The target, a putative pre-16S rRNA nuclease from the Terrabacteria group: MIYLGLDLGSKTLGISISDRTSTIATSLDVIRYKDYDDLLESLSKIVIERKVDSFVLGNPINLDGSLSKRSEETFKFKKLLEEKFSKDVYMQDERLSTVEAERILISNDTKRKNRKKVIDKVAATIILQGYLDRSNNEK

The starting nanobody: QVQLVESGGGLVQAGGSLRLSCAASGFTFPIFASYWYRQAPGKEREWVAAIFLSESYKEYADSVKGRFTISRDNAKNTVYLQMNSLKPEDTAVYYCYVISEDPYWGQGTQVTVSA

The predicted pose of the binder on its target:
């Protein structure tokens, strides 16, 4: 089963993909988008080319467990994915993964422009890897 | 050159303990997540444990919870797997896997648990 891992930002989407055995996540792309229609069109090409079976969408819940504005927008995007592709979209809790990566990059003096790209790639891959590990453990 | 070197494997009797190490060198970006996987002969590779850079985020496969402990030493850039109460079913090649700017695999270390 091939999963596509998604980290939704305001102007970018981080994308990761699983292997056919649903064991290992790898970075696929970070794409820039204007609106959700633009984004869904870009994703459609990847879904067809890579024969994606399901999505894993990061859920940016606040550290205290409350819903953030980004989490609310992310659930809207979940609905659009389900409607467009007729595929399951699983939510993966992002607490500490993206924030921790940002904090570490800042403390290590990574160049600002490279920081954003690395954070987006890392977040999408960590989101998907966490889902795959948990899913395979529950089998 | 980026390198991951696992060590600490070997032969141990059931009920015994081993500590695996995965030493990372040559990385220019932080290691954001580290994992242990294992592969027994004739089986698929399976996840064992995960640790994130902050160490407050650790996860374990159900088959090893309470027996195995993952930890890291950021000063040494090394990840550890303390394996206690070992069973013959834990016999496998254990692989270190890390996510930095890209994913990287170690070469693996053999763990053999005799009955």

Residues are numbered sequentially along each chain, without an antibody numbering scheme. All structures and binding changes here were predicted by a computational model, and none was observed in an experiment.

The site was mostly helical. The target's Ile104, Leu105, Val118, Val122 and Ile126 formed a hydrophobic surface met by the nanobody's CDR loops. Its Lys121, Gln129, Asp133, Arg134 and Asn137 offered polar contacts, and its Ile24 lay against the nanobody's framework. The starting design served as the first lead.

With Ile99Glu, in CDR3, the modelled interface deteriorated. Isoleucine had packed against the target's Thr125, whereas the mutant could not be placed reliably. A carboxylate is costly to bury, which may have contributed.

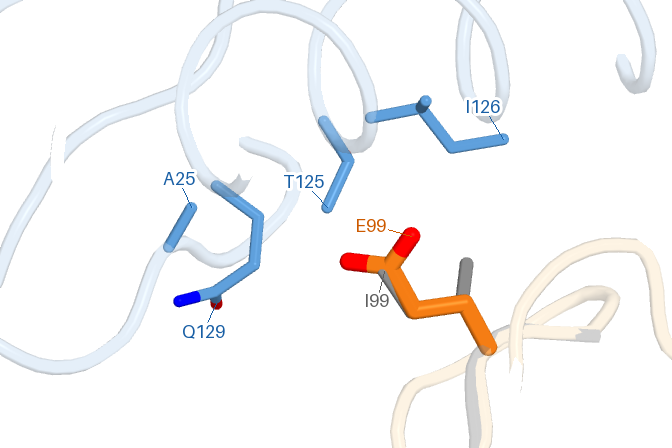
Ile99Glu overlaid on the lead's pose near target Thr125 and Ile126, with the old side chain gray, the new one orange and target residues blue. Only one of the repeated predictions is pictured each time, with dashes for its possible hydrogen bonds; the discussion ignores those that don't recur across predictions.

Ile99Leu came out behind in the prediction, also without a dependable binding pose. Leucine keeps the size and hydrophobicity of isoleucine but branches farther from the backbone, so the position probably depended on shape as well as nonpolar character.

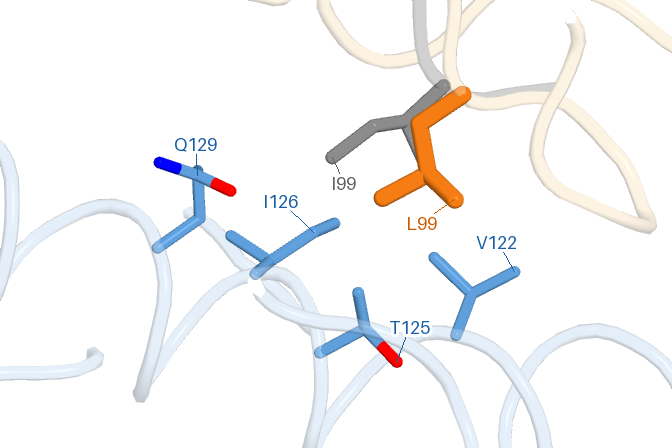
Ile99Leu with target Val122, Thr125, Ile126 and Gln129.

Predicted affinity decreased with Phe32Asp in CDR1. The ring had rested on the target's Leu105 and Val122, and the mutant's placement was uncertain. A short, charged side chain would cover those hydrophobic residues poorly.

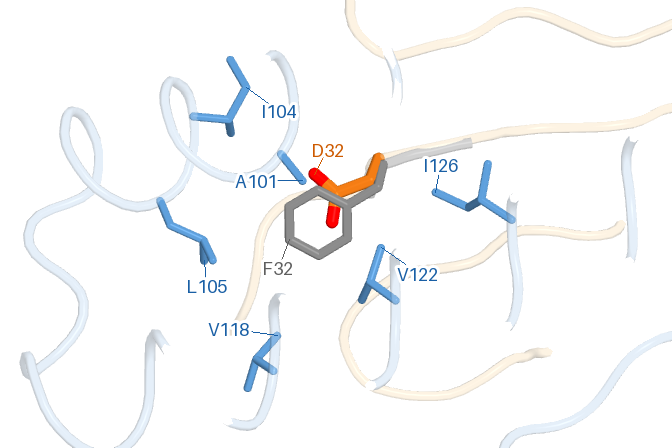
Phe32Asp overlaid on the lead's pose, near target Leu105 and Val122.

The mutant combining Leu53Gly in CDR2 with Tyr97Lys and Ser100Glu in CDR3 came out behind in the prediction. Leu53 had packed on the target's Ile104, Tyr97 had met target Ile24 and hydrogen-bonded to the backbone of target Ala25, and Ser100 had only grazed target Val122. No trustworthy pose emerged, and no single mutation could be blamed.

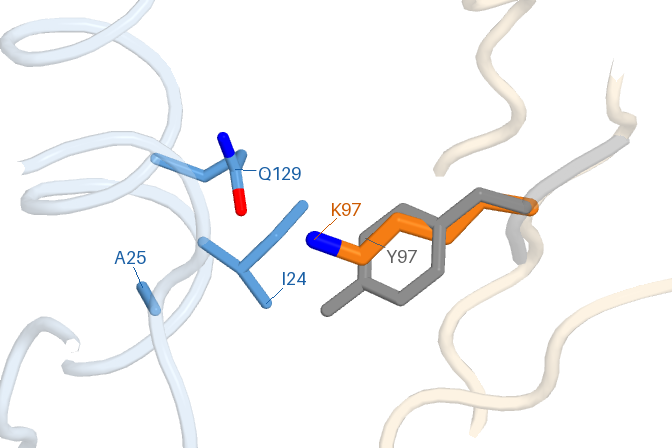
Tyr97Lys overlaid on the lead's pose, with target Ile24, Ala25 and Gln129.

Pro103Asp, in CDR3, made the modelled interface deteriorate. Proline had lain against the target's Thr26, and the mutant's pose was unresolved. Aspartate adds charge and frees the backbone, either of which could have unsettled the loop.

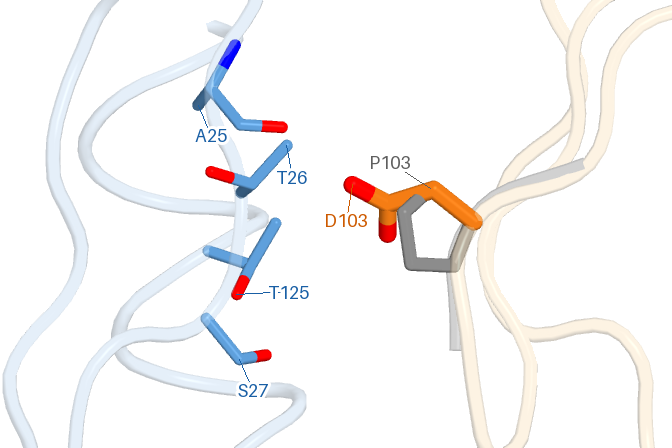
Pro103Asp overlaid on the lead's pose, near target Ala25, Thr26 and Ser27.

For Phe32Leu, predicted affinity decreased, and the model settled on no clear arrangement. Together with the aspartate result, this suggested that covering the target's Leu105 and Val122 took the ring's broad face, which a smaller hydrophobic group could not supply.

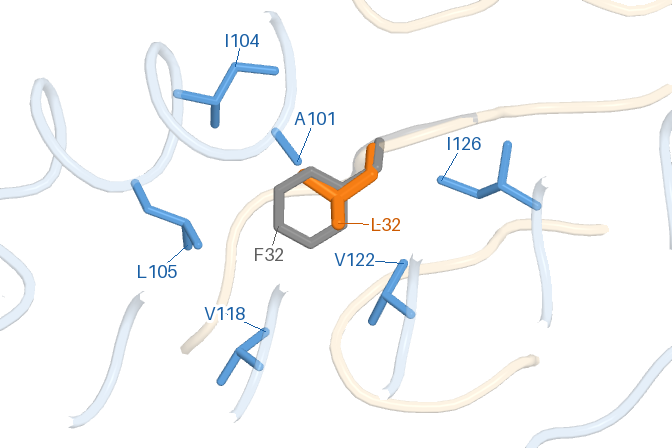
Phe32Leu with target Ile104, Leu105, Val122 and Ile126.

The modelled interface deteriorated with Glu59Val in CDR2. Glutamate had formed a salt bridge with the target's Arg134. Valine cannot pair with that charge, a plausible reason why the mutant lacked a reliable pose.

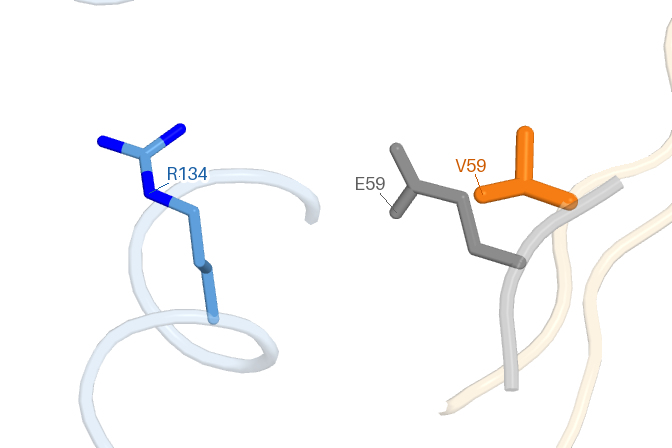
Glu59Val with target Arg134.

Ser100Trp came out behind in the prediction, with its placement in doubt. Serine had scarcely reached the target's Val122, so the contacts did not explain the result.

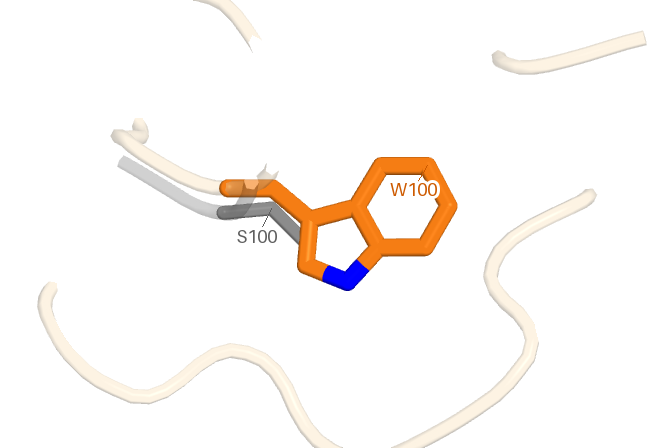
Ser100Trp overlaid on the lead's pose, with no target residue close enough to be drawn.

Predicted affinity decreased with Tyr35Leu in CDR1. Tyrosine had packed against the target's Gln129, while the mutant gave no convincing pose. Leucine, shorter and wholly nonpolar, may have suited this polar stretch of helix less well.

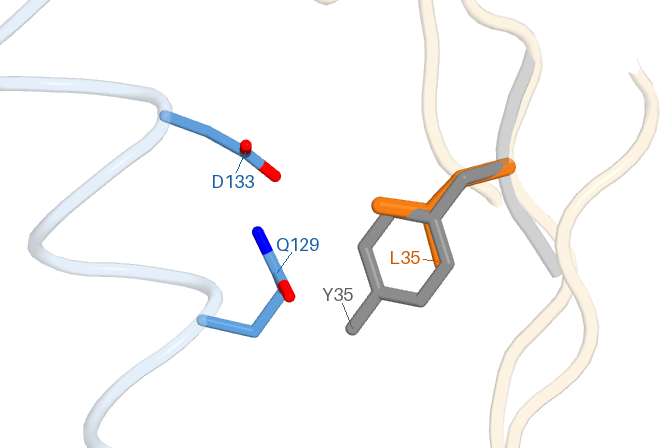
Tyr35Leu overlaid on the lead's pose, with target Gln129 and Asp133.

With Leu53Ile, the modelled interface improved, and this mutant became the current lead. Isoleucine still packed on the target's Ile104, and the new contacts appeared elsewhere. The nanobody's Thr28 made a backbone hydrogen bond to target Asn108, Phe32 reached target Leu96, and Phe52 met target Arg95. Branching nearer the backbone perhaps let the loops seat more closely.

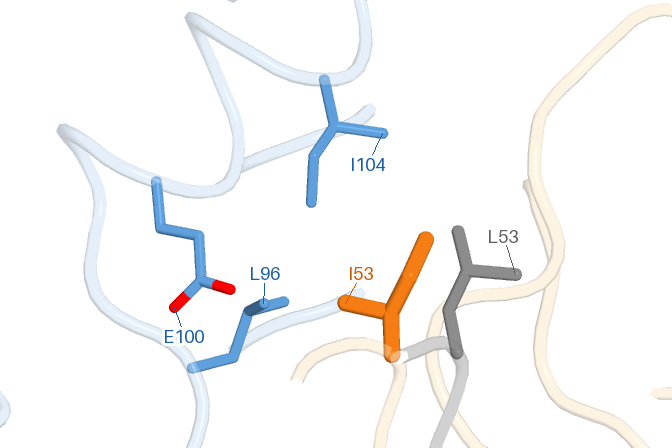
Leu53Ile with target Leu96, Glu100 and Ile104.

Thr28Ala, Phe32Trp and Tyr35Leu together, all in CDR1, came out far behind in the prediction and yielded no dependable pose. In the current lead, Thr28 bonded to the target's Asn108, Tyr35 met target Gln129, and Phe32 nestled among target Leu96, Ala101, Leu105, Val118 and Val122. Tryptophan may have overfilled that pocket, but Tyr35Leu had already been unfavorable alone, and the effects could not be separated.

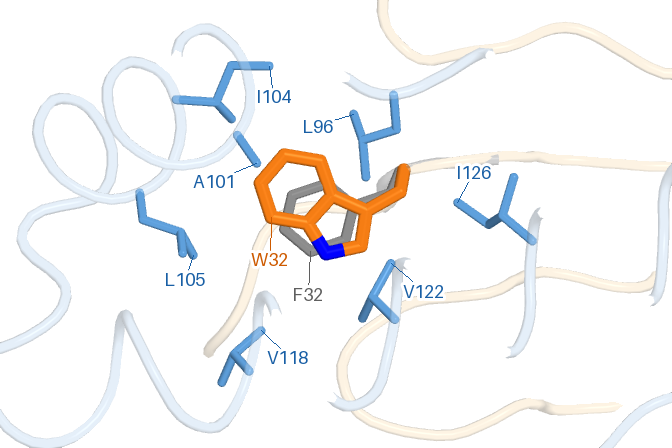
Phe32Trp overlaid on the lead's pose, among target Leu96, Ala101, Leu105, Val118 and Val122.

Predicted affinity decreased sharply with Ile99Phe. Isoleucine by then packed on the target's Val122 and Ile126, and the aromatic mutant could not be positioned with confidence. Since glutamate and leucine had also fared worse, a compact, β-branched hydrophobic side chain seemed to fit this space best.

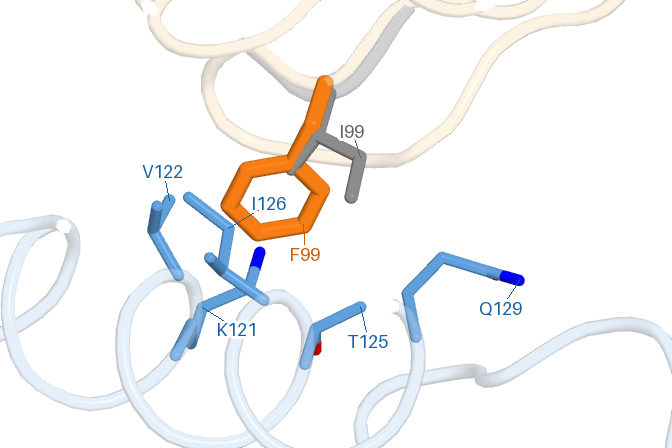
Ile99Phe overlaid on the lead's pose, near target Val122, Thr125 and Ile126.

Phe52Trp, in CDR2, came out behind in the prediction. Tryptophan kept phenylalanine's contacts with the target's Arg95 and Ile126 and added target Leu96, but the bond from Thr28 to target Asn108 disappeared. The larger ring may have shifted the nanobody, at a cost the extra packing did not repay.

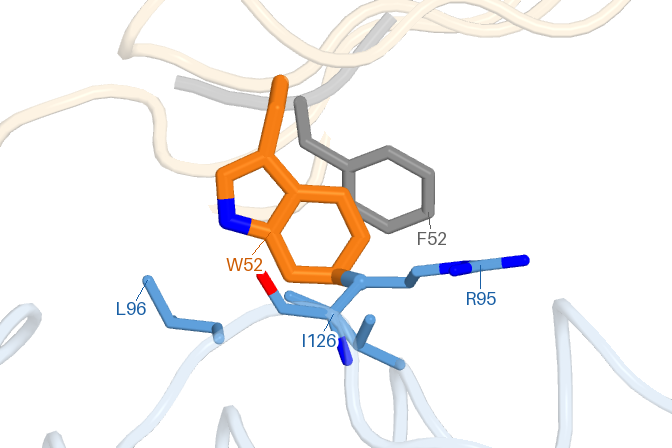
Phe52Trp with target Arg95, Leu96 and Ile126.

The modelled interface deteriorated greatly with Pro30Arg in CDR1. Proline had packed on the target's Ile104, Leu105 and Asn108, and no credible pose remained. A long, flexible cation was probably a poor substitute for a small, rigid ring on this largely hydrophobic patch.

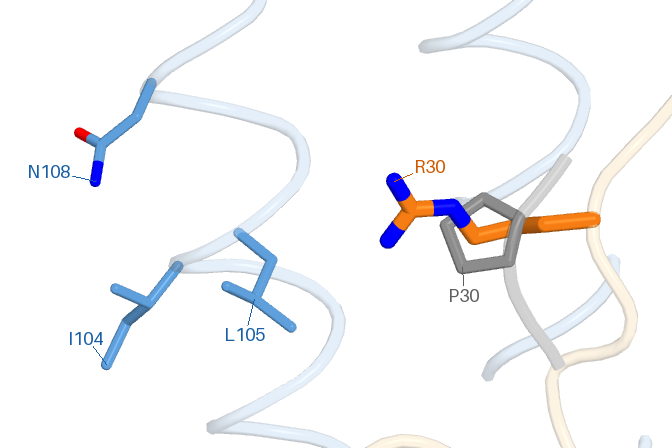
Pro30Arg with target Ile104, Leu105 and Asn108.

Predicted affinity increased with Phe52Tyr, which was carried forward into the current lead. Tyrosine touched the same target residues, Arg95 and Ile126, so the contacts did not account for the gain. Its hydroxyl might have suited the polar surroundings of the arginine without the bulk of tryptophan.

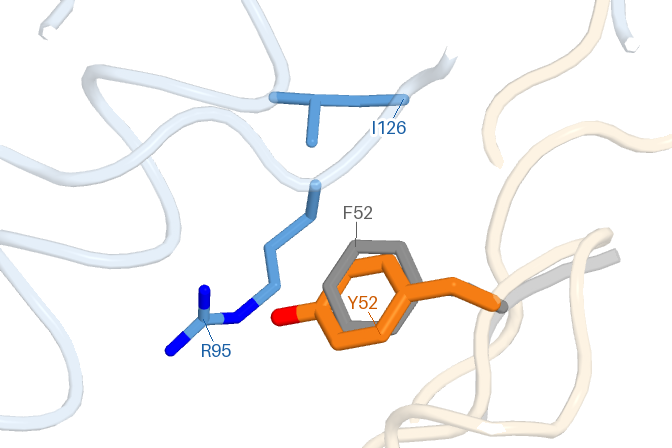
Phe52Tyr with target Arg95 and Ile126.

The mutant carrying Phe29Tyr and Ser34Ala in CDR1 and Tyr57Ile in CDR2 came out ahead in the prediction, and all three mutations were kept. Tyr29 stayed on the target's Val118, position 34 had no consistent target contact before or after, and Ile57 only brushed target Arg95, against which Tyr57 had packed. Meanwhile, Ile53 gained target Leu96 and Ala101, Glu59 packed on target Arg95, and Pro30 lost target Asn108. The smaller residue 57 may have made room for CDR2 to settle, but none of the three was tested alone.

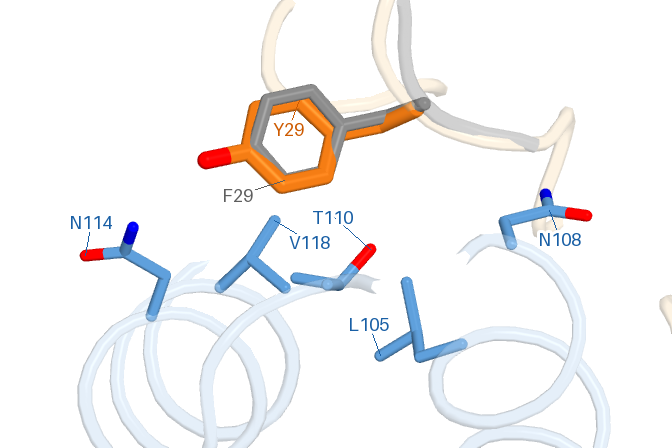
Phe29Tyr with target Leu105, Asn108 and Val118.

That mutant was the best design overall. It carried Phe29Tyr, Ser34Ala, Phe52Tyr, Leu53Ile and Tyr57Ile, came out far ahead of the start in the prediction, and had a confidently modelled interface.

Its sequence: QVQLVESGGGLVQAGGSLRLSCAASGFTYPIFAAYWYRQAPGKEREWVAAIYISESIKEYADSVKGRFTISRDNAKNTVYLQMNSLKPEDTAVYYCYVISEDPYWGQGTQVTVSA

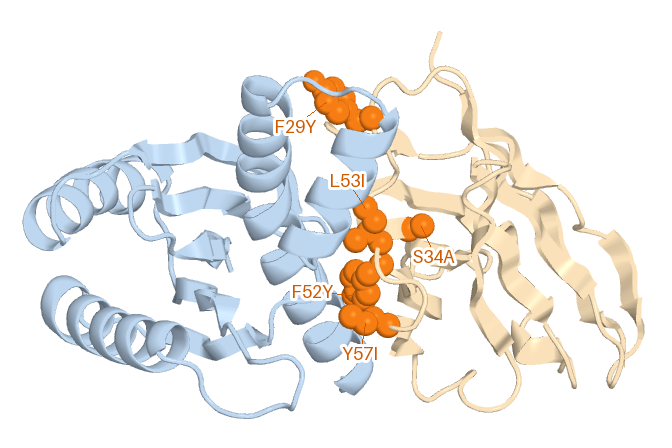
The final complex, with the target pale blue, the nanobody pale orange and the side chains that differ from the start as orange spheres.

Against this target, the predictions favored a closely fitted hydrophobic center. The nanobody's Phe32 filled the pocket around target Leu105 and Val122, Pro30 covered target Ile104 and Leu105, Ile53 met target Leu96, Ala101 and Ile104, and Ile99 lay on target Val122 and Ile126. At position 52, between target Arg95 and Ile126, tyrosine was preferred to phenylalanine, and phenylalanine to tryptophan.

Around that center, the predictions favored keeping Tyr35 against target Gln129 and an acidic residue at 59, which finally paired with both target Arg95 and Arg134. Other polar contacts persisted but were never tested by mutation: Tyr37 with target Gln129 and Asp133, Asp62 with target Asn137, and Asp102 with target Lys121.

The changes to avoid, by these predictions, were charged residues at 30, 32, 99 and 103, a smaller side chain at 32, and extra bulk at 52, 99 and 100. Even isomers were not interchangeable: the model preferred isoleucine to leucine at both 53 and 99.